# Substitutions in a nanobody directed at archemetzincin

The target was archemetzincin, a zinc metalloprotease family member from a Deltaproteobacteria bacterium. The site combined several loops with neighbouring helices.

Target sequence: MIVHLLPFGEVEGGLLLHLAEELPKVVEVSVKIEVPLLFPRDSYHRWRKQYLADPFLEVLPQGGVGIRYVGLVDEDLYVPGLNFVFGVADPDRGRAIVALARLRQDFYGLEPDKELFYERSLKEVVHELGHTWGLPHCPDPRCIMHFSNSLYDTDRKGTQFCERCRQKLAHFL

Starting nanobody (VHH): QVQLQESGGGLVQAGGSLRLSCAVSGIIIEIVPMYWYRQAPGKQRELVAIIIYNGKTNYADSAKGRFTISRDNTKNTVYLQMDNLKPEDTAVYYCNAEWSQRDYWGQGTQVTVSS

Predicted starting complex, target first:
Amino acid sequence: MIVHLLPFGEVEGGLLLHLAEELPKVVEVSVKIEVPLLFPRDSYHRWRKQYLADPFLEVLPQGGVGIRYVGLVDEDLYVPGLNFVFGVADPDRGRAIVALARLRQDFYGLEPDKELFYERSLKEVVHELGHTWGLPHCPDPRCIMHFSNSLYDTDRKGTQFCERCRQKLAHFL
Amino acid sequence: QVQLQESGGGLVQAGGSLRLSCAVSGIIIEIVPMYWYRQAPGKQRELVAIIIYNGKTNYADSAKGRFTISRDNTKNTVYLQMDNLKPEDTAVYYCNAEWSQRDYWGQGTQVTVSS
């Protein structure tokens, strides 16, 4: 299983290296960091001051057997009907995106915390990959597949799949 | 059902103080980001203050040193203490919560600062 990390525009190189180092420790994958992609045209909503998520997904290559694509967007994303998303998975095409902006303390005007940002980003990437492998949300608040209603949930849960979710992953990894 | 209800607005002379309250039901305010926004006539809504789940706060430049956001987790209520009020603070003040990828807004409370 190869996970391709595709940064959109400027994504902190330290984060990319952290993800490449830590993902193999959580799941049995190898990681490739790709060259940055351009932002899709007409994705910005001026009044929301947010980017629509779907155009970012559509730019990604389609995954397949042994291949997943994860786009990283250091902007605030939304989908119709929601105020924001931390990420969006396209399970049928083996791809996902992660919205990094809200994972930063400075998004809220607080002192930056690089370690927390990296930890949150890792959790969100693993969560979206879990969706690309067919996992639904998990009711266990300690499982990485638990739905985050806020960053409290993200910070509370671990980076690991629970035993139930791990058993469902056996045929993909 | 999530509900936010502001109170404590009114008319005050410049240099005075007001304390706004936002009573919240349907979510636990301790574990979500809570905001105060304001909107003056003919202007865009602007952020005033935020408090997050670990109690850290931030303020817009126009509010720093004069306004204080706080919460009482036992009453599930958020406060905005506004001191040294100025005519330019005249606005409708809104409480906001972000929960489960949605925004919840109160009805707003009018603050009017006369010179």

Numbering runs sequentially along each chain rather than by an antibody scheme. Initially, the binder's CDR1 loop met target Ser150 and Tyr152, CDR2 covered target Tyr108 to Leu110 plus Tyr152 and Asp155, and CDR3 engaged the target loops around Asn83 and Asn149. All structures and binding effects were computed, not measured.

## Round 1: p.Ile31Leu + p.Gln101Phe

Binder Ile31 touched target Tyr152 and hydrogen-bonded through its backbone to Ser150. Binder Gln101 lay against target Leu82, Phe84 and Phe147, pairing backbones with Asn83. In summary, the pair was a predicted setback. No reliable pose emerged, and neither substitution could be blamed alone.

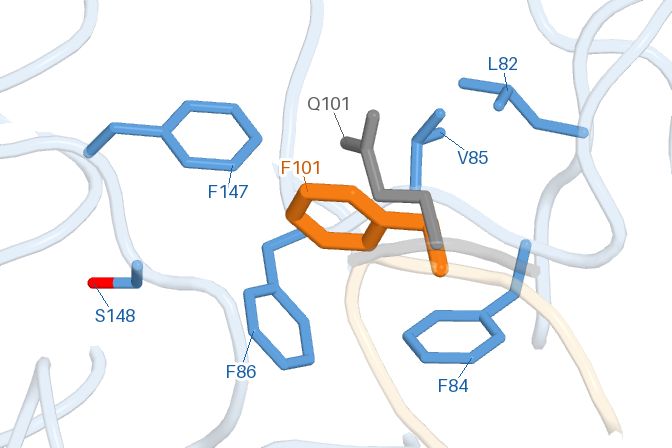
p.Gln101Phe near target Leu82, Phe84 and Phe147, with the old side chain gray, the new orange and target residues blue. The close-ups each come from a single predicted structure, whose polar contacts are dashed; the text counts only contacts that most of the models share.

## Round 2: p.Ile31Thr

Binder Ile31, beside target Ser150 and Tyr152, now changed alone. Threonine left the predicted hold tighter than in the starting design and was kept. Both contacts persisted, and binder Glu98 gained a hydrogen bond to target Asn83. A smaller, more polar side chain may have suited this spot.

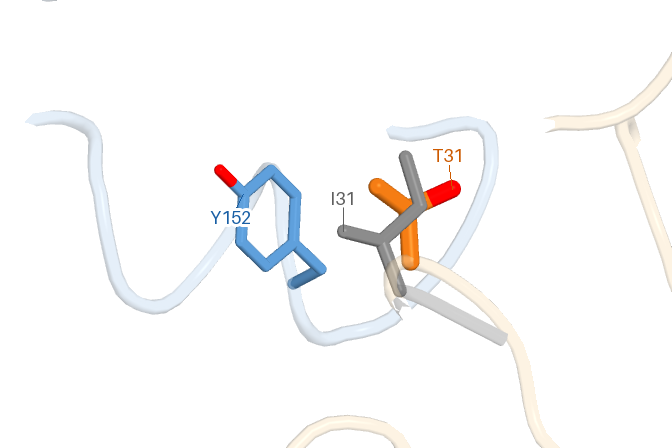
p.Ile31Thr beside target Tyr152.

## Round 3: p.Ser100Met

Binder Ser100 nestled against target Asn149, making a backbone-to-backbone hydrogen bond and a second hydrogen bond. Incorporating methionine was predicted to reduce affinity sharply. The binder could not be placed with confidence, perhaps because the longer side chain disturbed this close approach.

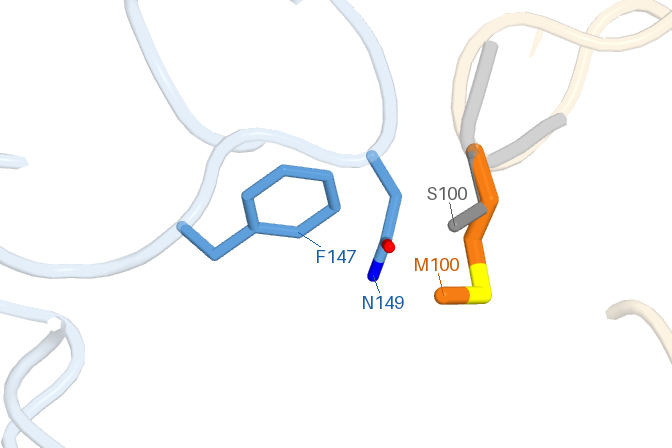
p.Ser100Met beside target Phe147 and Asn149.

## Round 4: p.Trp99His + p.Asp103Ala

Binder Trp99 rested on target Asn149, while binder Asp103 touched and hydrogen-bonded to target Asn83. As a result of these substitutions, predicted affinity was neither clearly gained nor lost, and they were not kept.

Both new residues still touched their partners, but the hydrogen bond disappeared. Binder Gln101 reached target Val85, and binder Ser100 lost its packing against target Asn149. Neither original side chain appeared essential, although opposing effects could have cancelled.

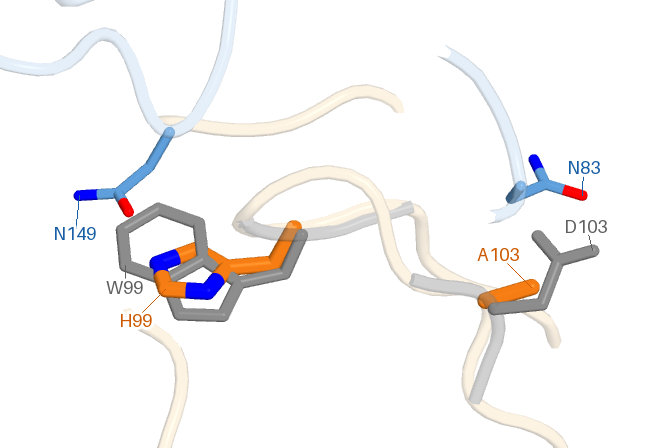
p.Trp99His + p.Asp103Ala with target Asn83 and Asn149.

## Round 5: p.Glu98Gly

Binder Glu98 formed a salt bridge with target Arg102 and a hydrogen bond with target Asn83. The takeaway for glycine was that predicted binding deteriorated greatly. No dependable pose remained. Removing the carboxylate probably cost a charged anchor, and glycine may also have loosened the base of CDR3.

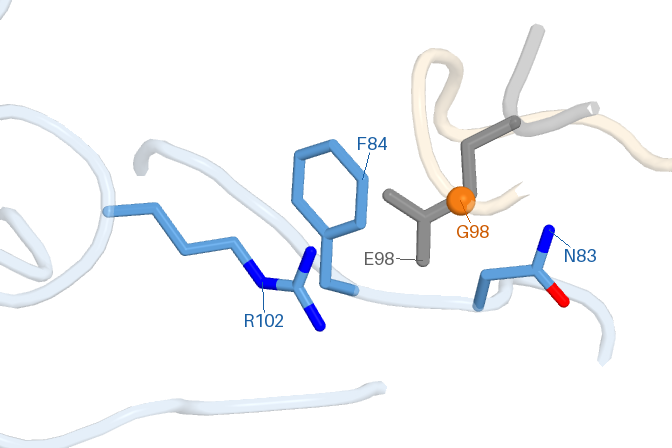
p.Glu98Gly with target Asn83, Phe84 and Arg102.

## Round 6: p.Asn58Lys

Binder Asn58 sat against target Gly109. Lysine amounted to a predicted setback. It preserved that contact, so the contacts did not explain the loss, though a short amide may fit beside the target backbone better than a long, charged chain.

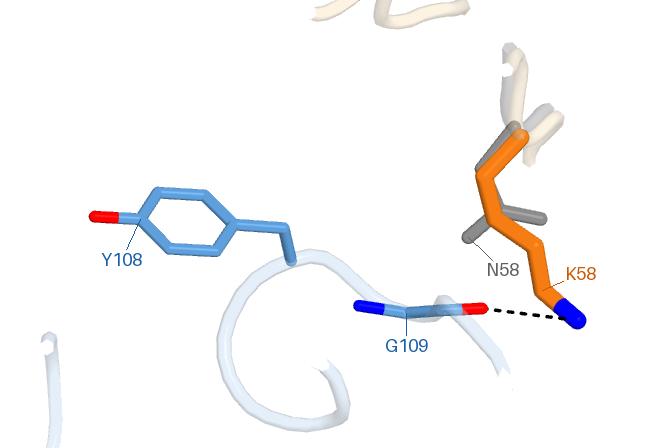
p.Asn58Lys beside target Tyr108 and Gly109.

## Round 7: p.Gln101Gly

In the best design so far, binder Gln101 touched target Leu82 and Phe147 and paired backbones with Asn83. Glycine left the modelled hold tighter and was carried forward.

Side-chain packing vanished, but the backbone now bonded to both target Asn83 and Phe84. Binder Asp103 gained a backbone hydrogen bond to target Asn83, while binder Glu98 lost its bond there. Glycine's size and conformational freedom probably let the two backbones align more closely.

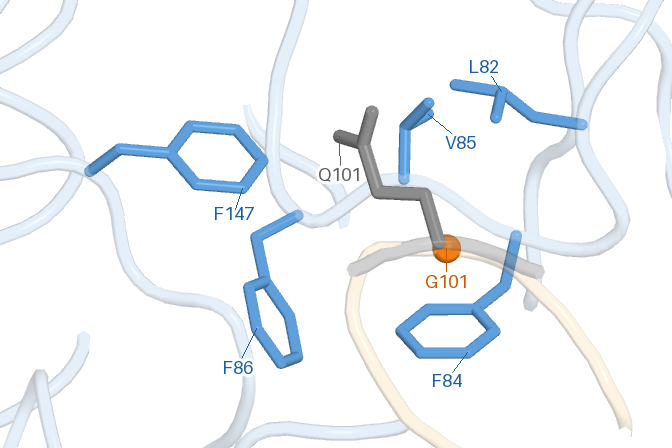
p.Gln101Gly near target Leu82, Phe84 and Phe147.

## Round 8: p.Thr31Ile + p.Ser100Gly

Binder Thr31 contacted target Ser150 and Tyr152, and binder Ser100 held target Asn149. Incorporating both substitutions reduced predicted affinity.

Ile31 kept threonine's contacts, Gly100 retained only the backbone bond, and binder Lys56 lost contact with target Leu110. Reversing round 2 plausibly contributed, leaving glycine's own effect unresolved.

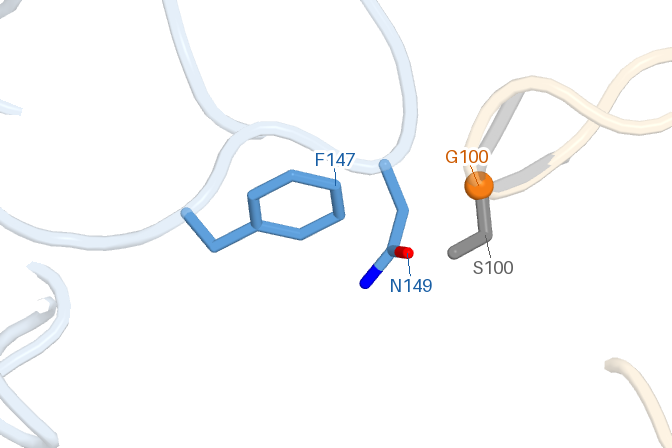
p.Ser100Gly beside target Phe147 and Asn149.

## Round 9: p.Thr31Glu + p.Gly101Gln

Binder Thr31 met target Ser150 and Tyr152, while binder Gly101 paired with the backbone of target Asn83 and Phe84. As a result of the two substitutions, computed affinity was lost.

Glu31 kept the same partners. Gln101 recovered its packing on target Leu82 and Phe147 but surrendered the Phe84 bond, and binder Asp103 bonded to target Asn83 by side chain instead of backbone. Undoing round 7 was a likely cause, though glutamate may have contributed.

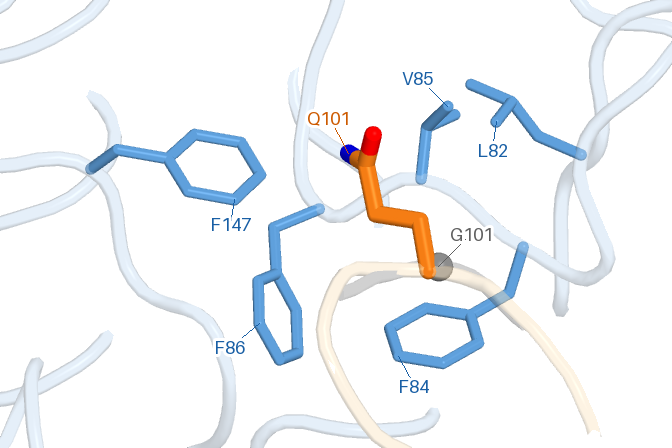
p.Gly101Gln near target Leu82, Phe84 and Phe147.

## Round 10: p.Ile52Met + p.Asp103His

Binder Ile52 leaned on target Leu110, and binder Asp103 met target Asn83 through packing and a backbone hydrogen bond. The takeaway was that predicted binding improved, and both substitutions were retained.

Met52 reached target Tyr108 as well as Leu110, while His103 reproduced aspartate's contacts. Flexible methionine may have covered this hydrophobic patch better, but it was never tested alone.

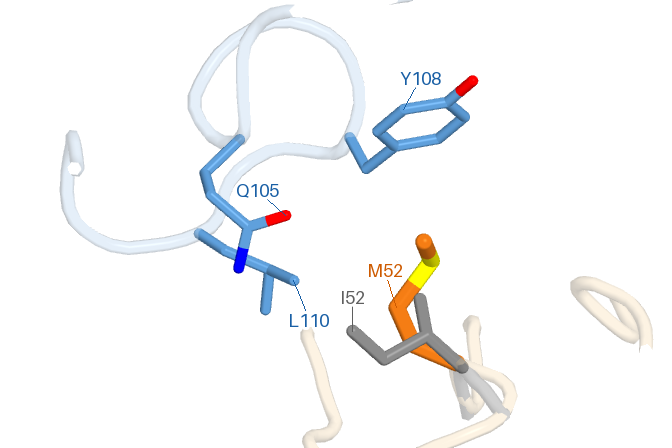
p.Ile52Met with target Gln105, Tyr108 and Leu110.

## Round 11: p.Ser100His + p.His103Thr

Binder Ser100 and His103 engaged target Asn149 and Asn83, respectively. Overall, replacing them was a predicted setback. His100 kept serine's interactions and added target Phe147, and Thr103 preserved the contacts at its position. These contacts offered no explanation, showing that touching more residues need not help.

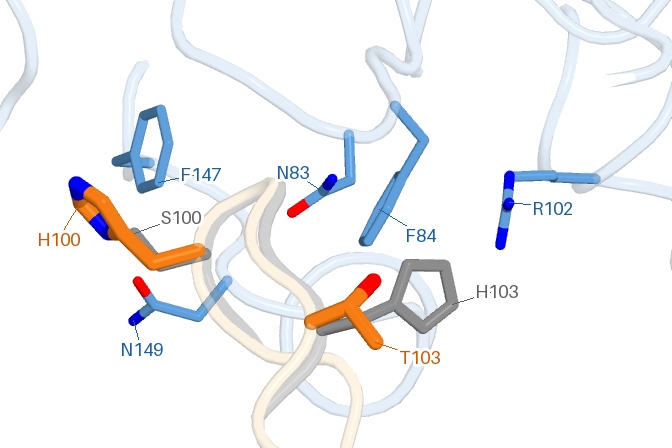
p.Ser100His + p.His103Thr near target Asn83, Phe147 and Asn149.

## Round 12: p.Tyr53Thr

Binder Tyr53 lay against target Tyr152 and Asp155, hydrogen-bonding to the latter. Threonine left the predicted hold far looser than in the best design so far. The pose became uncertain. Threonine also carries a hydroxyl, but probably lacked the ring's reach and packing surface.

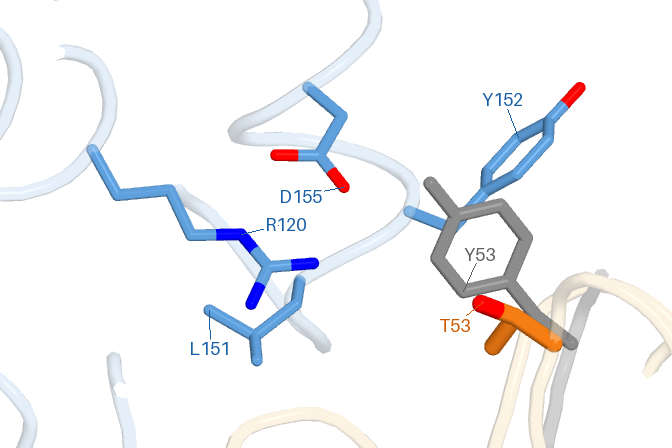
p.Tyr53Thr overlaid on the earlier pose, near target Tyr152 and Asp155.

## Round 13: p.Val32Tyr + p.Ser100Tyr + p.Gly101Glu

Binder Val32 grazed target Ser150, while binder Ser100 bonded to target Asn149 and binder Gly101 to target Asn83 and Phe84. Incorporating three larger residues cut predicted affinity severely. No convincing pose was found. Crowding at the CDR3 backbone contacts was plausible, but the effects could not be separated.

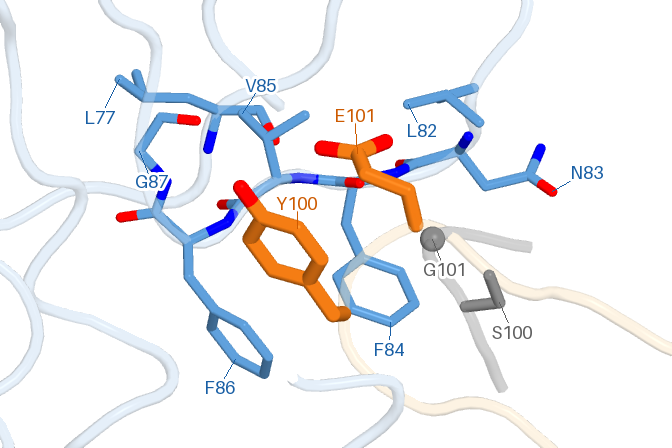
p.Ser100Tyr + p.Gly101Glu overlaid on the earlier pose, near target Leu82, Asn83 and Phe84.

## Round 14: p.Tyr35Val + p.Ser100Tyr + p.Arg102Ile

Binder Tyr35 brushed target Tyr108, binder Ser100 held target Asn149, and the binder's own Arg102 rested on target Leu82. As a result of these substitutions, much predicted affinity was lost. The binder's placement was unreliable. Bulk at position 100 was again a suspect, though either companion could have mattered.

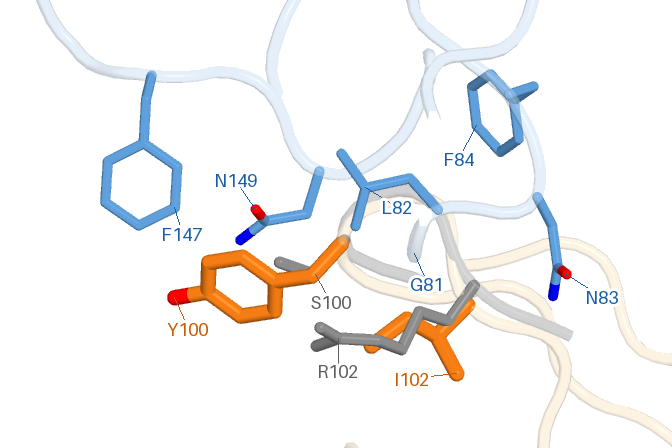
p.Ser100Tyr + p.Arg102Ile near target Gly81, Leu82 and Asn149.

## Round 15: p.Val32Ile + p.Tyr53Gly + p.Ser100Tyr

Binder Val32 skimmed target Ser150, binder Tyr53 engaged target Tyr152 and Asp155, and binder Ser100 met target Asn149. The takeaway was that modelled binding deteriorated greatly.

The binder adopted a different pose. Ile32 lightly touched target Pro136, and Gly53 had no consistent partner. Tyr100 lay against target His131, Pro136 and His137, bonding to the His137 backbone. Losing one aromatic anchor while enlarging CDR3 probably disfavored the original arrangement.

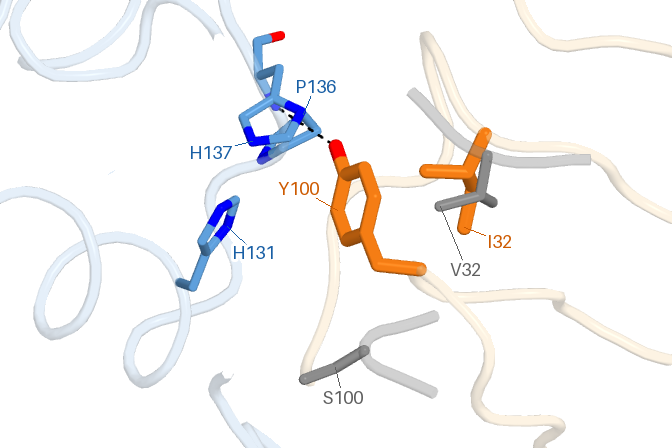
p.Val32Ile + p.Ser100Tyr near target His131, Pro136 and His137, with the earlier binder overlaid on the variant's pose.

## Round 16: p.Ser100Gly + p.His103Ala

Binder Ser100 and His103 still touched and hydrogen-bonded to target Asn149 and Asn83, respectively. In summary, trimming both was a predicted improvement, and the pair was kept.

Gly100 retained only its backbone bond, while Ala103 preserved histidine's contacts. Smaller residues may have eased the loop's fit. Because Gly100 had also appeared in round 8's setback, its value could have depended on accompanying changes.

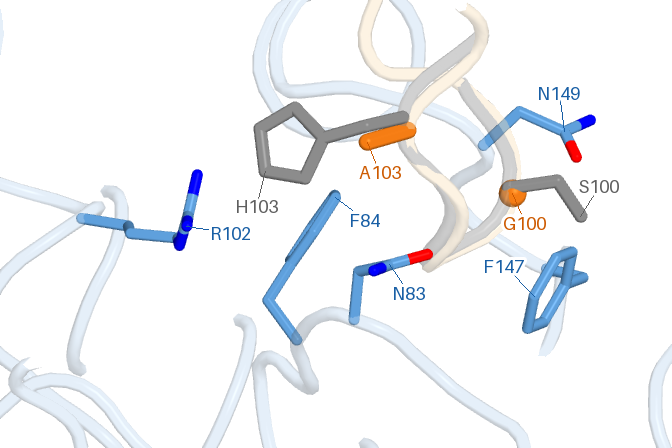
p.Ser100Gly + p.His103Ala near target Asn83, Phe147 and Asn149.

## Round 17: p.Glu30Ala + p.Asn54Thr + p.Thr57Ile

Binder Glu30 and Thr57 only grazed target Tyr152 and Leu110, respectively, and binder Asn54 had no stable contact. The substitutions left the predicted hold tighter, and all three were kept.

The new residues remained just as peripheral, but binder Asn58 gained a hydrogen bond to the backbone of target Tyr108. The benefit may have been indirect and could not be assigned to one substitution.

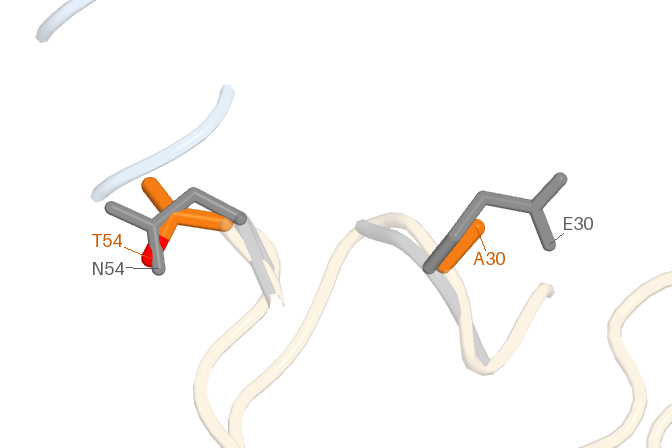
p.Glu30Ala + p.Asn54Thr, with no target residue near enough to draw.

## The resulting design

Round 17 gave the best design overall, with a confidently modelled interface and far better predicted binding than the start. It carried p.Glu30Ala + p.Ile31Thr + p.Ile52Met + p.Asn54Thr + p.Thr57Ile + p.Ser100Gly + p.Gln101Gly + p.Asp103Ala.

Final sequence: QVQLQESGGGLVQAGGSLRLSCAVSGIIIATVPMYWYRQAPGKQRELVAIIMYTGKINYADSAKGRFTISRDNTKNTVYLQMDNLKPEDTAVYYCNAEWGGRAYWGQGTQVTVSS

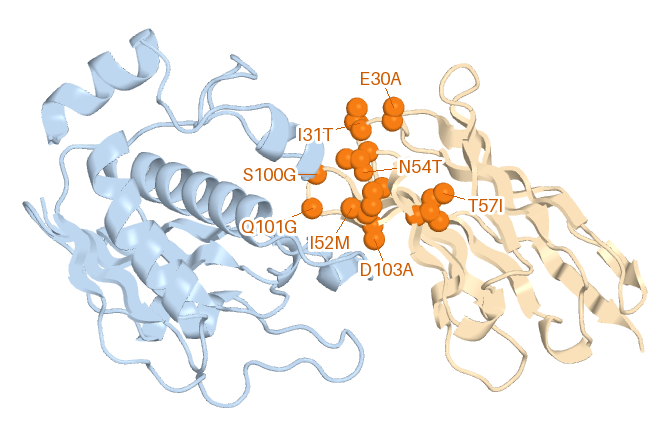
The final complex, with the target pale blue, the binder pale orange and side chains differing from the start as orange spheres.

## What this target wants from a binder

The predictions favored two side-chain anchors: glutamate at binder position 98, paired with target Arg102, and tyrosine at 53, against target Tyr152 and Asp155. Around them, they preferred threonine to isoleucine at binder position 31 and asparagine to lysine at 58. Hydrophobic binder Ile50 and Met52, helped by Lys56, covered target Tyr108 and Leu110.

In CDR3, the predictions favored small residues presenting their backbone to target Asn83, Phe84 and Asn149: glycine at binder position 101, and glycine or serine at 100. Position 103 appeared more tolerant, with alanine in the best combination.

The changes to avoid, as predicted, were shortening either anchor and adding bulk at binder positions 100 or 101, even where a larger side chain offered more contact.